Engineer: The target is a bacterial HepT-like domain-containing protein: MSKDELIEDIKIEIENLERLKEEMKVLLEKIGVQPGFVEIRAAASILHDFYSGVEKIFERIAINIDKNLPKGENCHIELLSQMAKPFPKIREPVISENLFQNLKEYLKFRHLFRHLYGFELKWDRFKELCIKLEDIFISLKSEIERFLKEKNCL

The starting nanobody, numbered sequentially, is: EVQLLESGGGEVQPGGSLRLSCAASGFTFSNYEMSWYRQAPGKQREWVSVIDDEGDTGYAESVKGRFTISRDNAKNTLYLQMSSLRAEDTAVYYCARHPQKGTYDDHLSWGQGTLVTVKP

A model of the two together, with the target as the first chain:
Amino acid sequence: MSKDELIEDIKIEIENLERLKEEMKVLLEKIGVQPGFVEIRAAASILHDFYSGVEKIFERIAINIDKNLPKGENCHIELLSQMAKPFPKIREPVISENLFQNLKEYLKFRHLFRHLYGFELKWDRFKELCIKLEDIFISLKSEIERFLKEKNCL
Amino acid sequence: EVQLLESGGGEVQPGGSLRLSCAASGFTFSNYEMSWYRQAPGKQREWVSVIDDEGDTGYAESVKGRFTISRDNAKNTLYLQMSSLRAEDTAVYYCARHPQKGTYDDHLSWGQGTLVTVKP
Repeated sequence: MSKDELIEDIKIEIENLERLKEEMKVLLEKIGVQPGFVEIRAAASILHDFYSGVEKIFERIAINIDKNLPKGENCHIELLSQMAKPFPKIREPVISENLFQNLKEYLKFRHLFRHLYGFELKWDRFKELCIKLEDIFISLKSEIERFLKEKNCL
Repeated sequence: EVQLLESGGGEVQPGGSLRLSCAASGFTFSNYEMSWYRQAPGKQREWVSVIDDEGDTGYAESVKGRFTISRDNAKNTLYLQMSSLRAEDTAVYYCARHPQKGTYDDHLSWGQGTLVTVKP
């Protein structure tokens, strides 16, 4: 994949993540003190889709820059960890340590979401992830754009 | 247990130099990739430099050409030689050990940090 194709694919996915962040913002404005089960499921679905989009960006970097995409049972956490690590002679960390720790919480939720019935979702358990999503998106976009610029897109 | 102890911090004038050390114990130092990170007041911790077990290095763009990372495996010690220091280099500097490759262990091991102050 050419450098221009890589940048464009990542930019498109950032736009998708921005849309999901805006959807969560609108949803949170509609939720007063207590969401109903429809809003709970919508919020959980948005969080799941957000992390899936984050992984699409990281997979592109892993394949096209690192030449190594984690596989197997622990591939999701291995991919996330890989983005936080420097690779001598290849690249700086893609994401900061702080962003890595925050995204781990979204990955934990993804795992939980995939193994529960929707009626088992507890708003108090994942509400903070919903509230923080905008700040997480802003950090992610900023750090990805810095990474692409510093590698001279690379 | 893993122990990382930084030293060599202090006050320095702009344009000055300083050498940081990190004494490591509790693991086979030569087998691990090591980094320096720093955290300025009110900011998040950021990566500065890395050296792997074969001696290959990498640097953040903001320090390239001014900082040199090195290791002495016989002394279990990591170094950061800093020169041409600027006010924006003021931070607490941390020694960090990366997890071994091919594991899903996401834990860096951290030292307590050493303060570097570049006076305006």

Analyst: Every structure and binding outcome here is computed, not measured.

Engineer: I'm tempted to drop the binder swap His98Val. Would I miss a better binder?

Analyst: No, predicted binding falls far below the starting design, our reference. His98 in CDR3 rests against target Pro86, whereas valine yields no reliable binding pose. It may be too short to replace the ring.

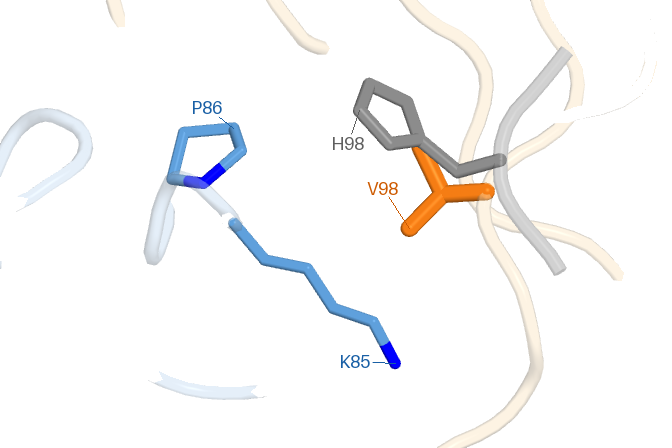
His98Val near target Lys85 and Pro86, with the old side chain gray, the new one orange and target residues blue. Each close-up shows one of several predicted models, with close polar atoms joined by dashes; the text counts only contacts that most of the models share.

Engineer: Does Thr57Ser make it bind better?

Analyst: No, predicted binding is worse. Either residue at this CDR2 position only grazes target Pro88 and Lys89. Framework Trp110 loses its contact with target Glu97, which the local contacts don't explain.

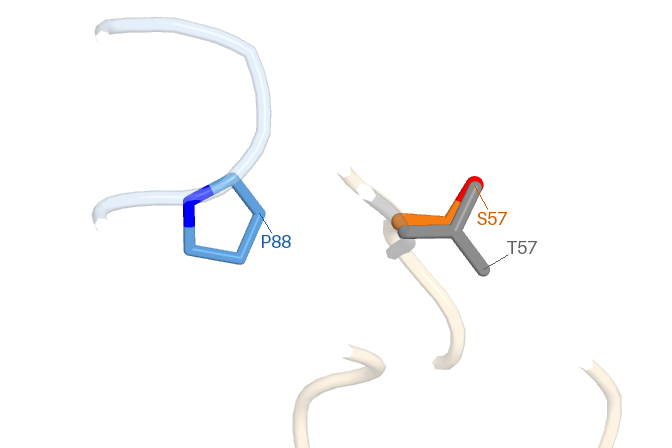
Thr57Ser beside target Pro88.

Engineer: Is Thr57Gln with Tyr104Trp bad news?

Analyst: Yes, modelled binding is far worse. Thr57 hardly engages, but Tyr104 in CDR3 lies against target Asn74, Ile77 and Glu78. The pair leaves no convincing pose. Tryptophan might crowd that patch, though either swap could be responsible.

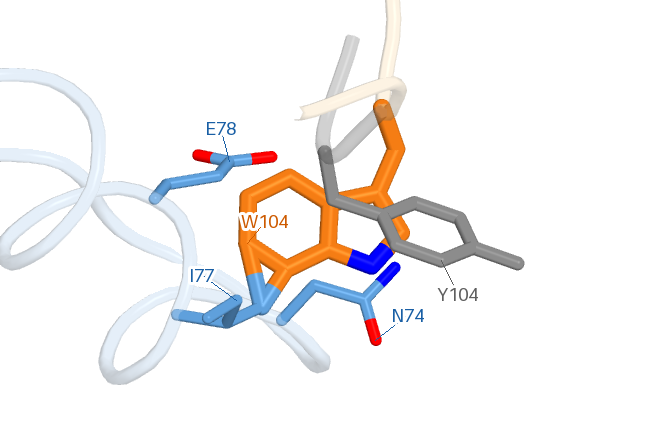
Tyr104Trp with target Asn74, Ile77 and Glu78.

Engineer: Would skipping Asp52Phe cost me a better binder?

Analyst: No, expected binding drops sharply. Asp52 in CDR2 sits against target Pro88, and with phenylalanine the binder finds no dependable placement. A bulky ring may not fit beside that loop.

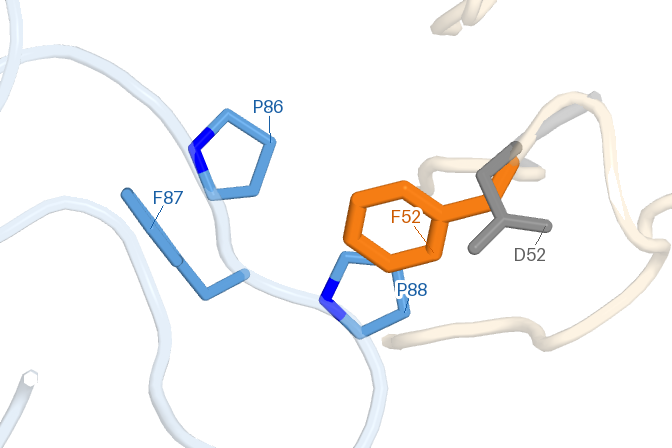
Asp52Phe laid onto the reference pose, near target Pro86, Phe87 and Pro88.

Engineer: Does Thr57Trp improve binding?

Analyst: No, predicted binding is about the same, so threonine stays. A glancing contact becomes a hydrogen bond with target Lys89, but it joins the two backbones and doesn't use the new ring.

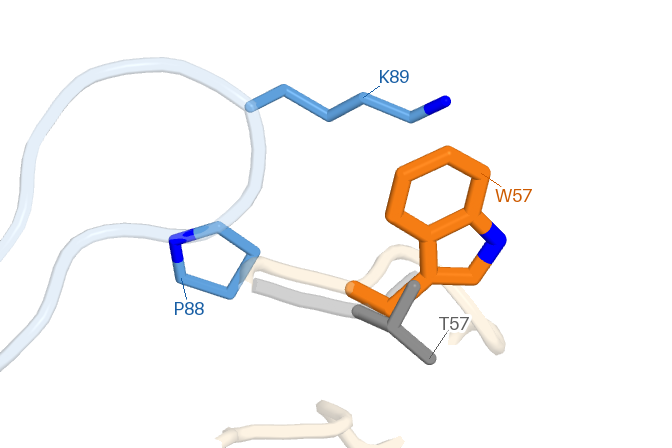
Thr57Trp beside target Pro88 and Lys89.

Engineer: Does Val50Asp with Tyr59Val hurt?

Analyst: Yes, predicted binding is far weaker. In CDR2, Val50 nestles against target Pro86 and Pro88, while Tyr59 brushes target Glu92. No credible pose remains. Burying a charge against prolines is plausibly costly, but the swaps aren't separated.

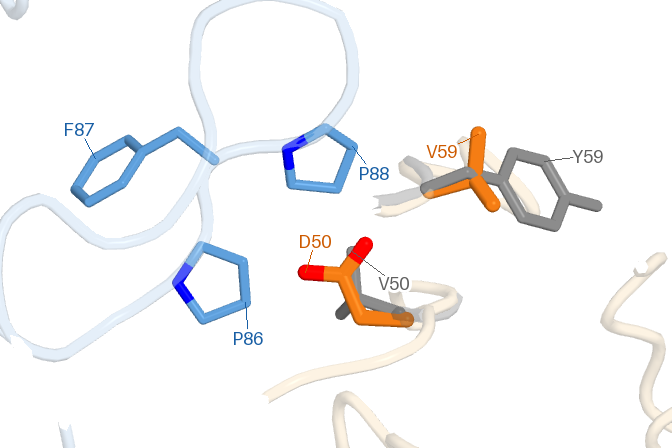
Val50Asp and Tyr59Val laid onto the reference pose, with target Pro86, Phe87 and Pro88.

Engineer: Would I miss anything by dropping Asp56Arg with Tyr59His?

Analyst: No, computed binding declines steeply. Asp56 in CDR2 forms a salt bridge with target Lys89, and this design has no trustworthy pose. Arginine probably repels that lysine, although histidine may contribute to the loss.

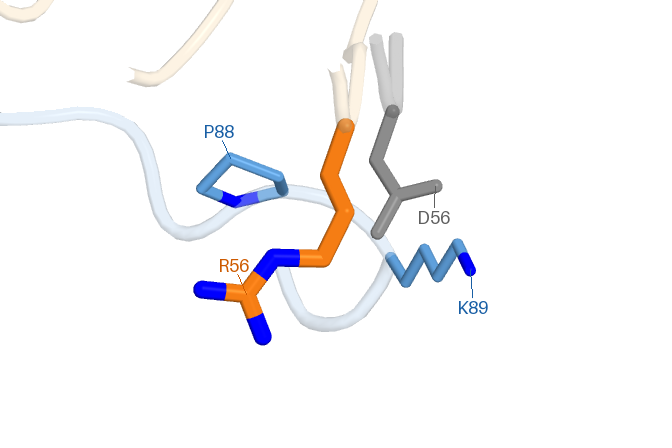
Asp56Arg near target Pro88 and Lys89.

Engineer: Does Asp56Leu with Tyr104Gln bind better?

Analyst: No, it's predicted to bind far worse, with no clear placement. Leucine cannot keep the salt bridge, and glutamine removes the ring lying against target Ile77. Either loss could matter.

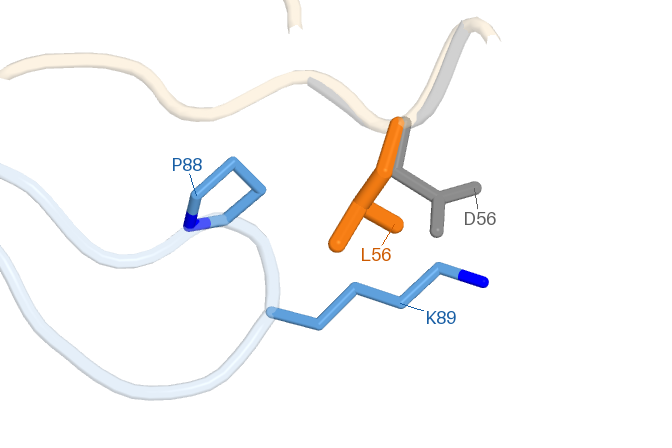
Asp56Leu laid onto the reference pose, beside target Pro88 and Lys89.

Engineer: Is Glu33Gln with Thr103Tyr bad news?

Analyst: No, predicted binding improves, and this becomes the reference. Glu33 in CDR1 only skims target Pro86 and Pro88, but Gln33 hydrogen-bonds to the Pro86 backbone. Its amide can donate a hydrogen bond, which a carboxylate cannot. In CDR3, Thr103 grazes target Glu78, while Tyr103 has no consistent contact.

Elsewhere, binder Leu108 gains contact with target Glu97, while binder Gln44 and Glu61 lose hydrogen bonds to target Ser96 and Glu92, respectively. This design alone can't credit either swap.

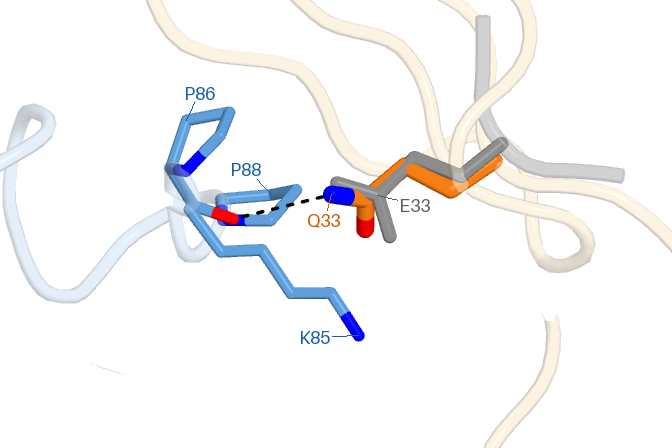
Glu33Gln with target Lys85, Pro86 and Pro88.

Engineer: If I discard Ser35Asn with Thr57Asn, do I lose a better binder?

Analyst: No, modelled binding declines. Position 35 in CDR1 still only brushes target Pro86, and position 57 stays marginal. Binder Tyr104 loses contact with target Glu78, without an obvious link to either swap.

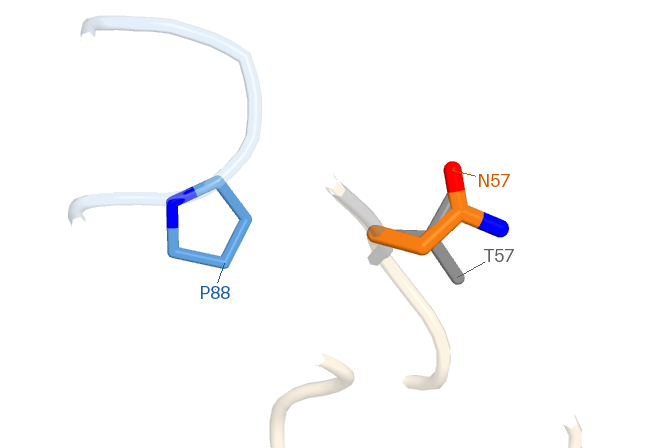
Thr57Asn beside target Pro88.

Engineer: Does His98Tyr with Gly102Pro strengthen binding?

Analyst: Yes, predicted binding rises, and both join the reference. Tyr98 keeps histidine's contact with target Pro86 and adds Lys85. Pro102 meets target Glu78 and Ser81, where glycine has no lasting contact. Binder Tyr37 and His107 gain contacts with target Glu97 and Ser81, respectively, while Tyr104 loses target Glu78. The larger ring may cover more surface and proline may stiffen CDR3, but their shares are unknown.

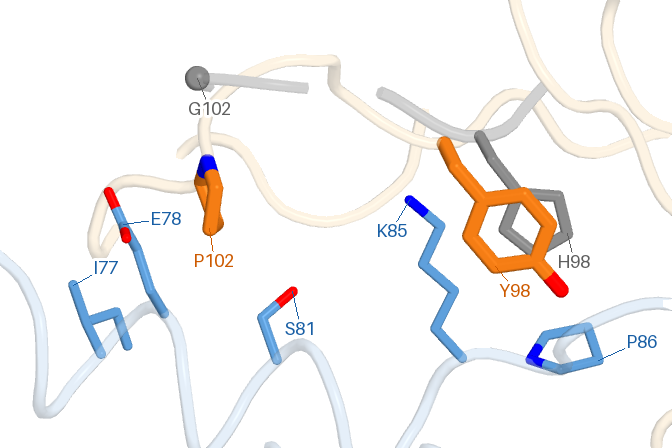
His98Tyr and Gly102Pro with target Ile77, Glu78, Ser81, Lys85 and Pro86.

Engineer: Is Gly58Met bad for binding?

Analyst: It's predicted to be neither good nor bad, so glycine stays. Gly58 in CDR2 scarcely reaches target Pro88, while methionine lies against Pro88, Arg91 and Glu92. The added contact brings no evident benefit.

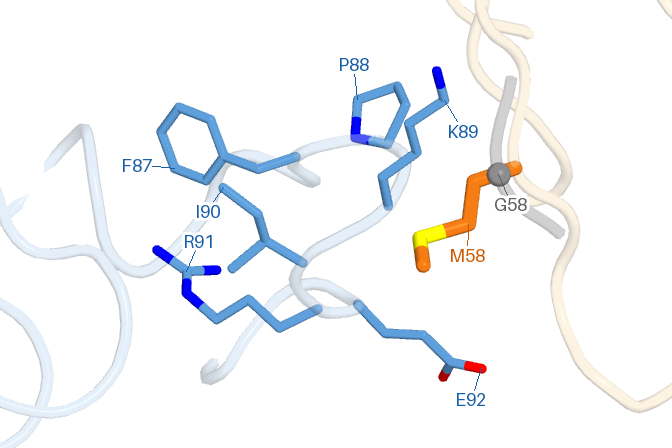
Gly58Met beside the target stretch from Phe87 to Glu92.

Engineer: Would leaving out Leu108His mean missing an improvement?

Analyst: No, expected binding weakens. Leu108 in CDR3 rests on target Glu97. Histidine keeps that contact and adds a hydrogen bond, but neighbouring His107 loses its packing against target Ser81. That loss may outweigh the new bond.

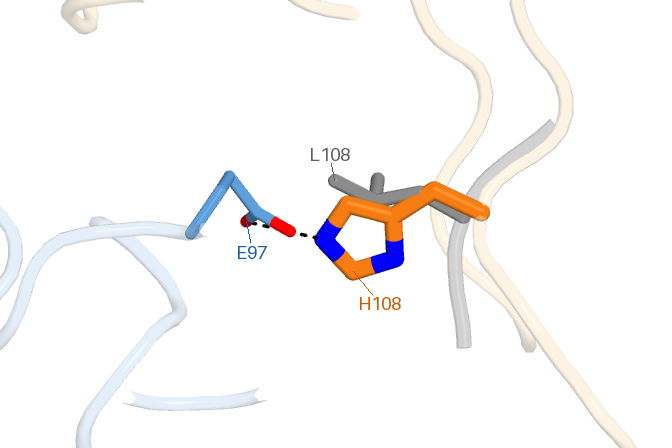
Leu108His beside target Glu97.

Engineer: Does Thr57Ile help?

Analyst: No, computed binding stays about level, and the reference is unchanged. Like threonine, isoleucine only skims target Pro88 and Lys89, though binder Asp56 gains contact with that proline.

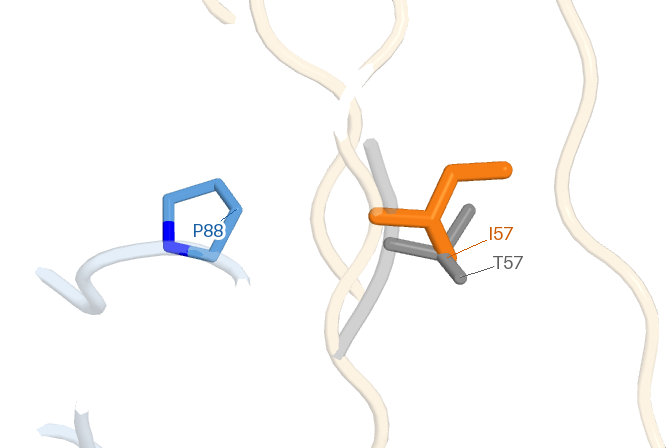
Thr57Ile near target Pro88.

Engineer: Is Val50Phe with Tyr98Leu bad news?

Analyst: Yes, predicted binding is far worse. Val50 and Tyr98 both touch target Pro86, and replacing them leaves no reliable pose. Phenylalanine may crowd the loop, leucine may lack the flat surface it needs, or both.

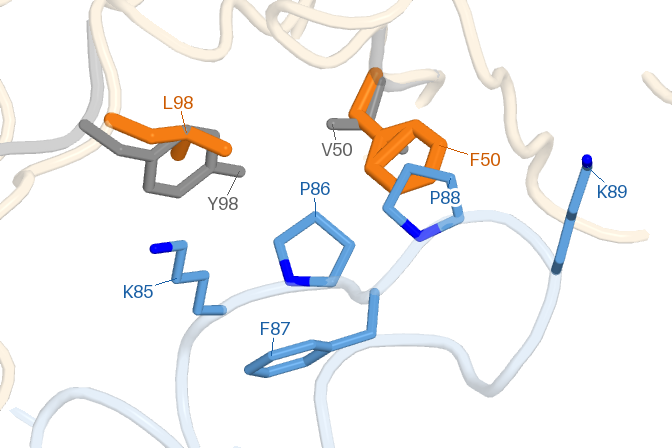
Val50Phe and Tyr98Leu laid onto the reference pose, with target Lys85 through Lys89.

Engineer: I'm tempted to drop Tyr103Thr. Would I miss a better binder?

Analyst: Yes, keep it, because predicted binding improves. In the reference, Tyr103 grazes target Asn74 and Ile77, and threonine grazes only Ile77, so these contacts don't explain the gain. Since this restores the starting residue, it suggests Glu33Gln drives the earlier paired improvement, though the surrounding loop now differs.

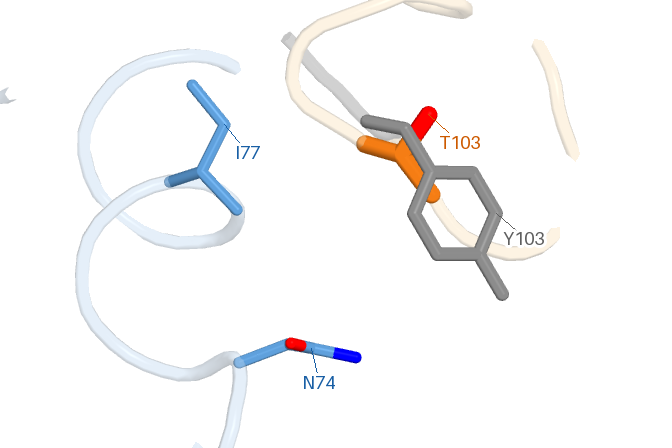
Tyr103Thr near target Asn74 and Ile77.

Engineer: Which design is best overall?

Analyst: That one, carrying Glu33Gln, His98Tyr and Gly102Pro. It has a confidently modelled interface and is predicted to bind far better than the start: EVQLLESGGGEVQPGGSLRLSCAASGFTFSNYQMSWYRQAPGKQREWVSVIDDEGDTGYAESVKGRFTISRDNAKNTLYLQMSSLRAEDTAVYYCARYPQKPTYDDHLSWGQGTLVTVKP

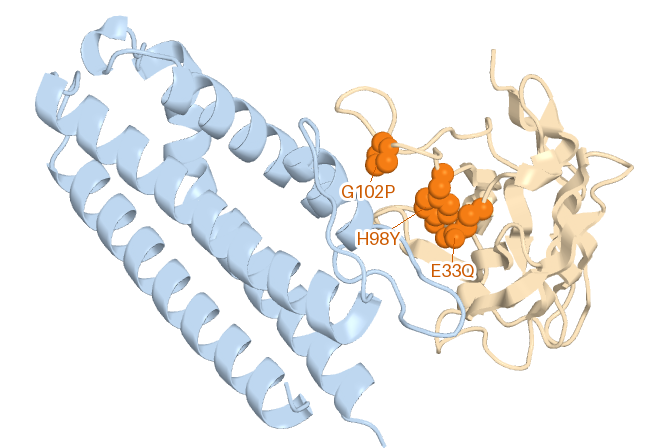
The final complex, with the target pale blue, the binder pale orange and side chains that differ from the start as orange spheres.

Engineer: What does this target want from a binder?

Analyst: The predictions favor a close fit around the target loop from Lys85 to Pro93. The binder supplies aromatic Trp47 and Tyr98, compact Val50 and Asp52, a hydrogen-bond donor at Gln33, and acidic Asp56 opposite target Lys89.

Along the target helices, they favor Pro102 against target Glu78 and Ser81, and aromatic Tyr104 against target Ile77, Lys104, Leu107 and Lys108. Binder His107 hydrogen-bonds to target Ser81 and Glu97, while binder Tyr37, Leu108 and Trp110 pack around that glutamate.

They argue against bulk at binder position 52, serine at 57, tyrosine at 103 and histidine at 108. Aliphatic residues at 98 also look unfavorable. So do charge or bulk at 50 and replacing Asp56 or Tyr104, though that evidence comes only from paired swaps. Extra contact at 57 or 58 brings no predicted gain.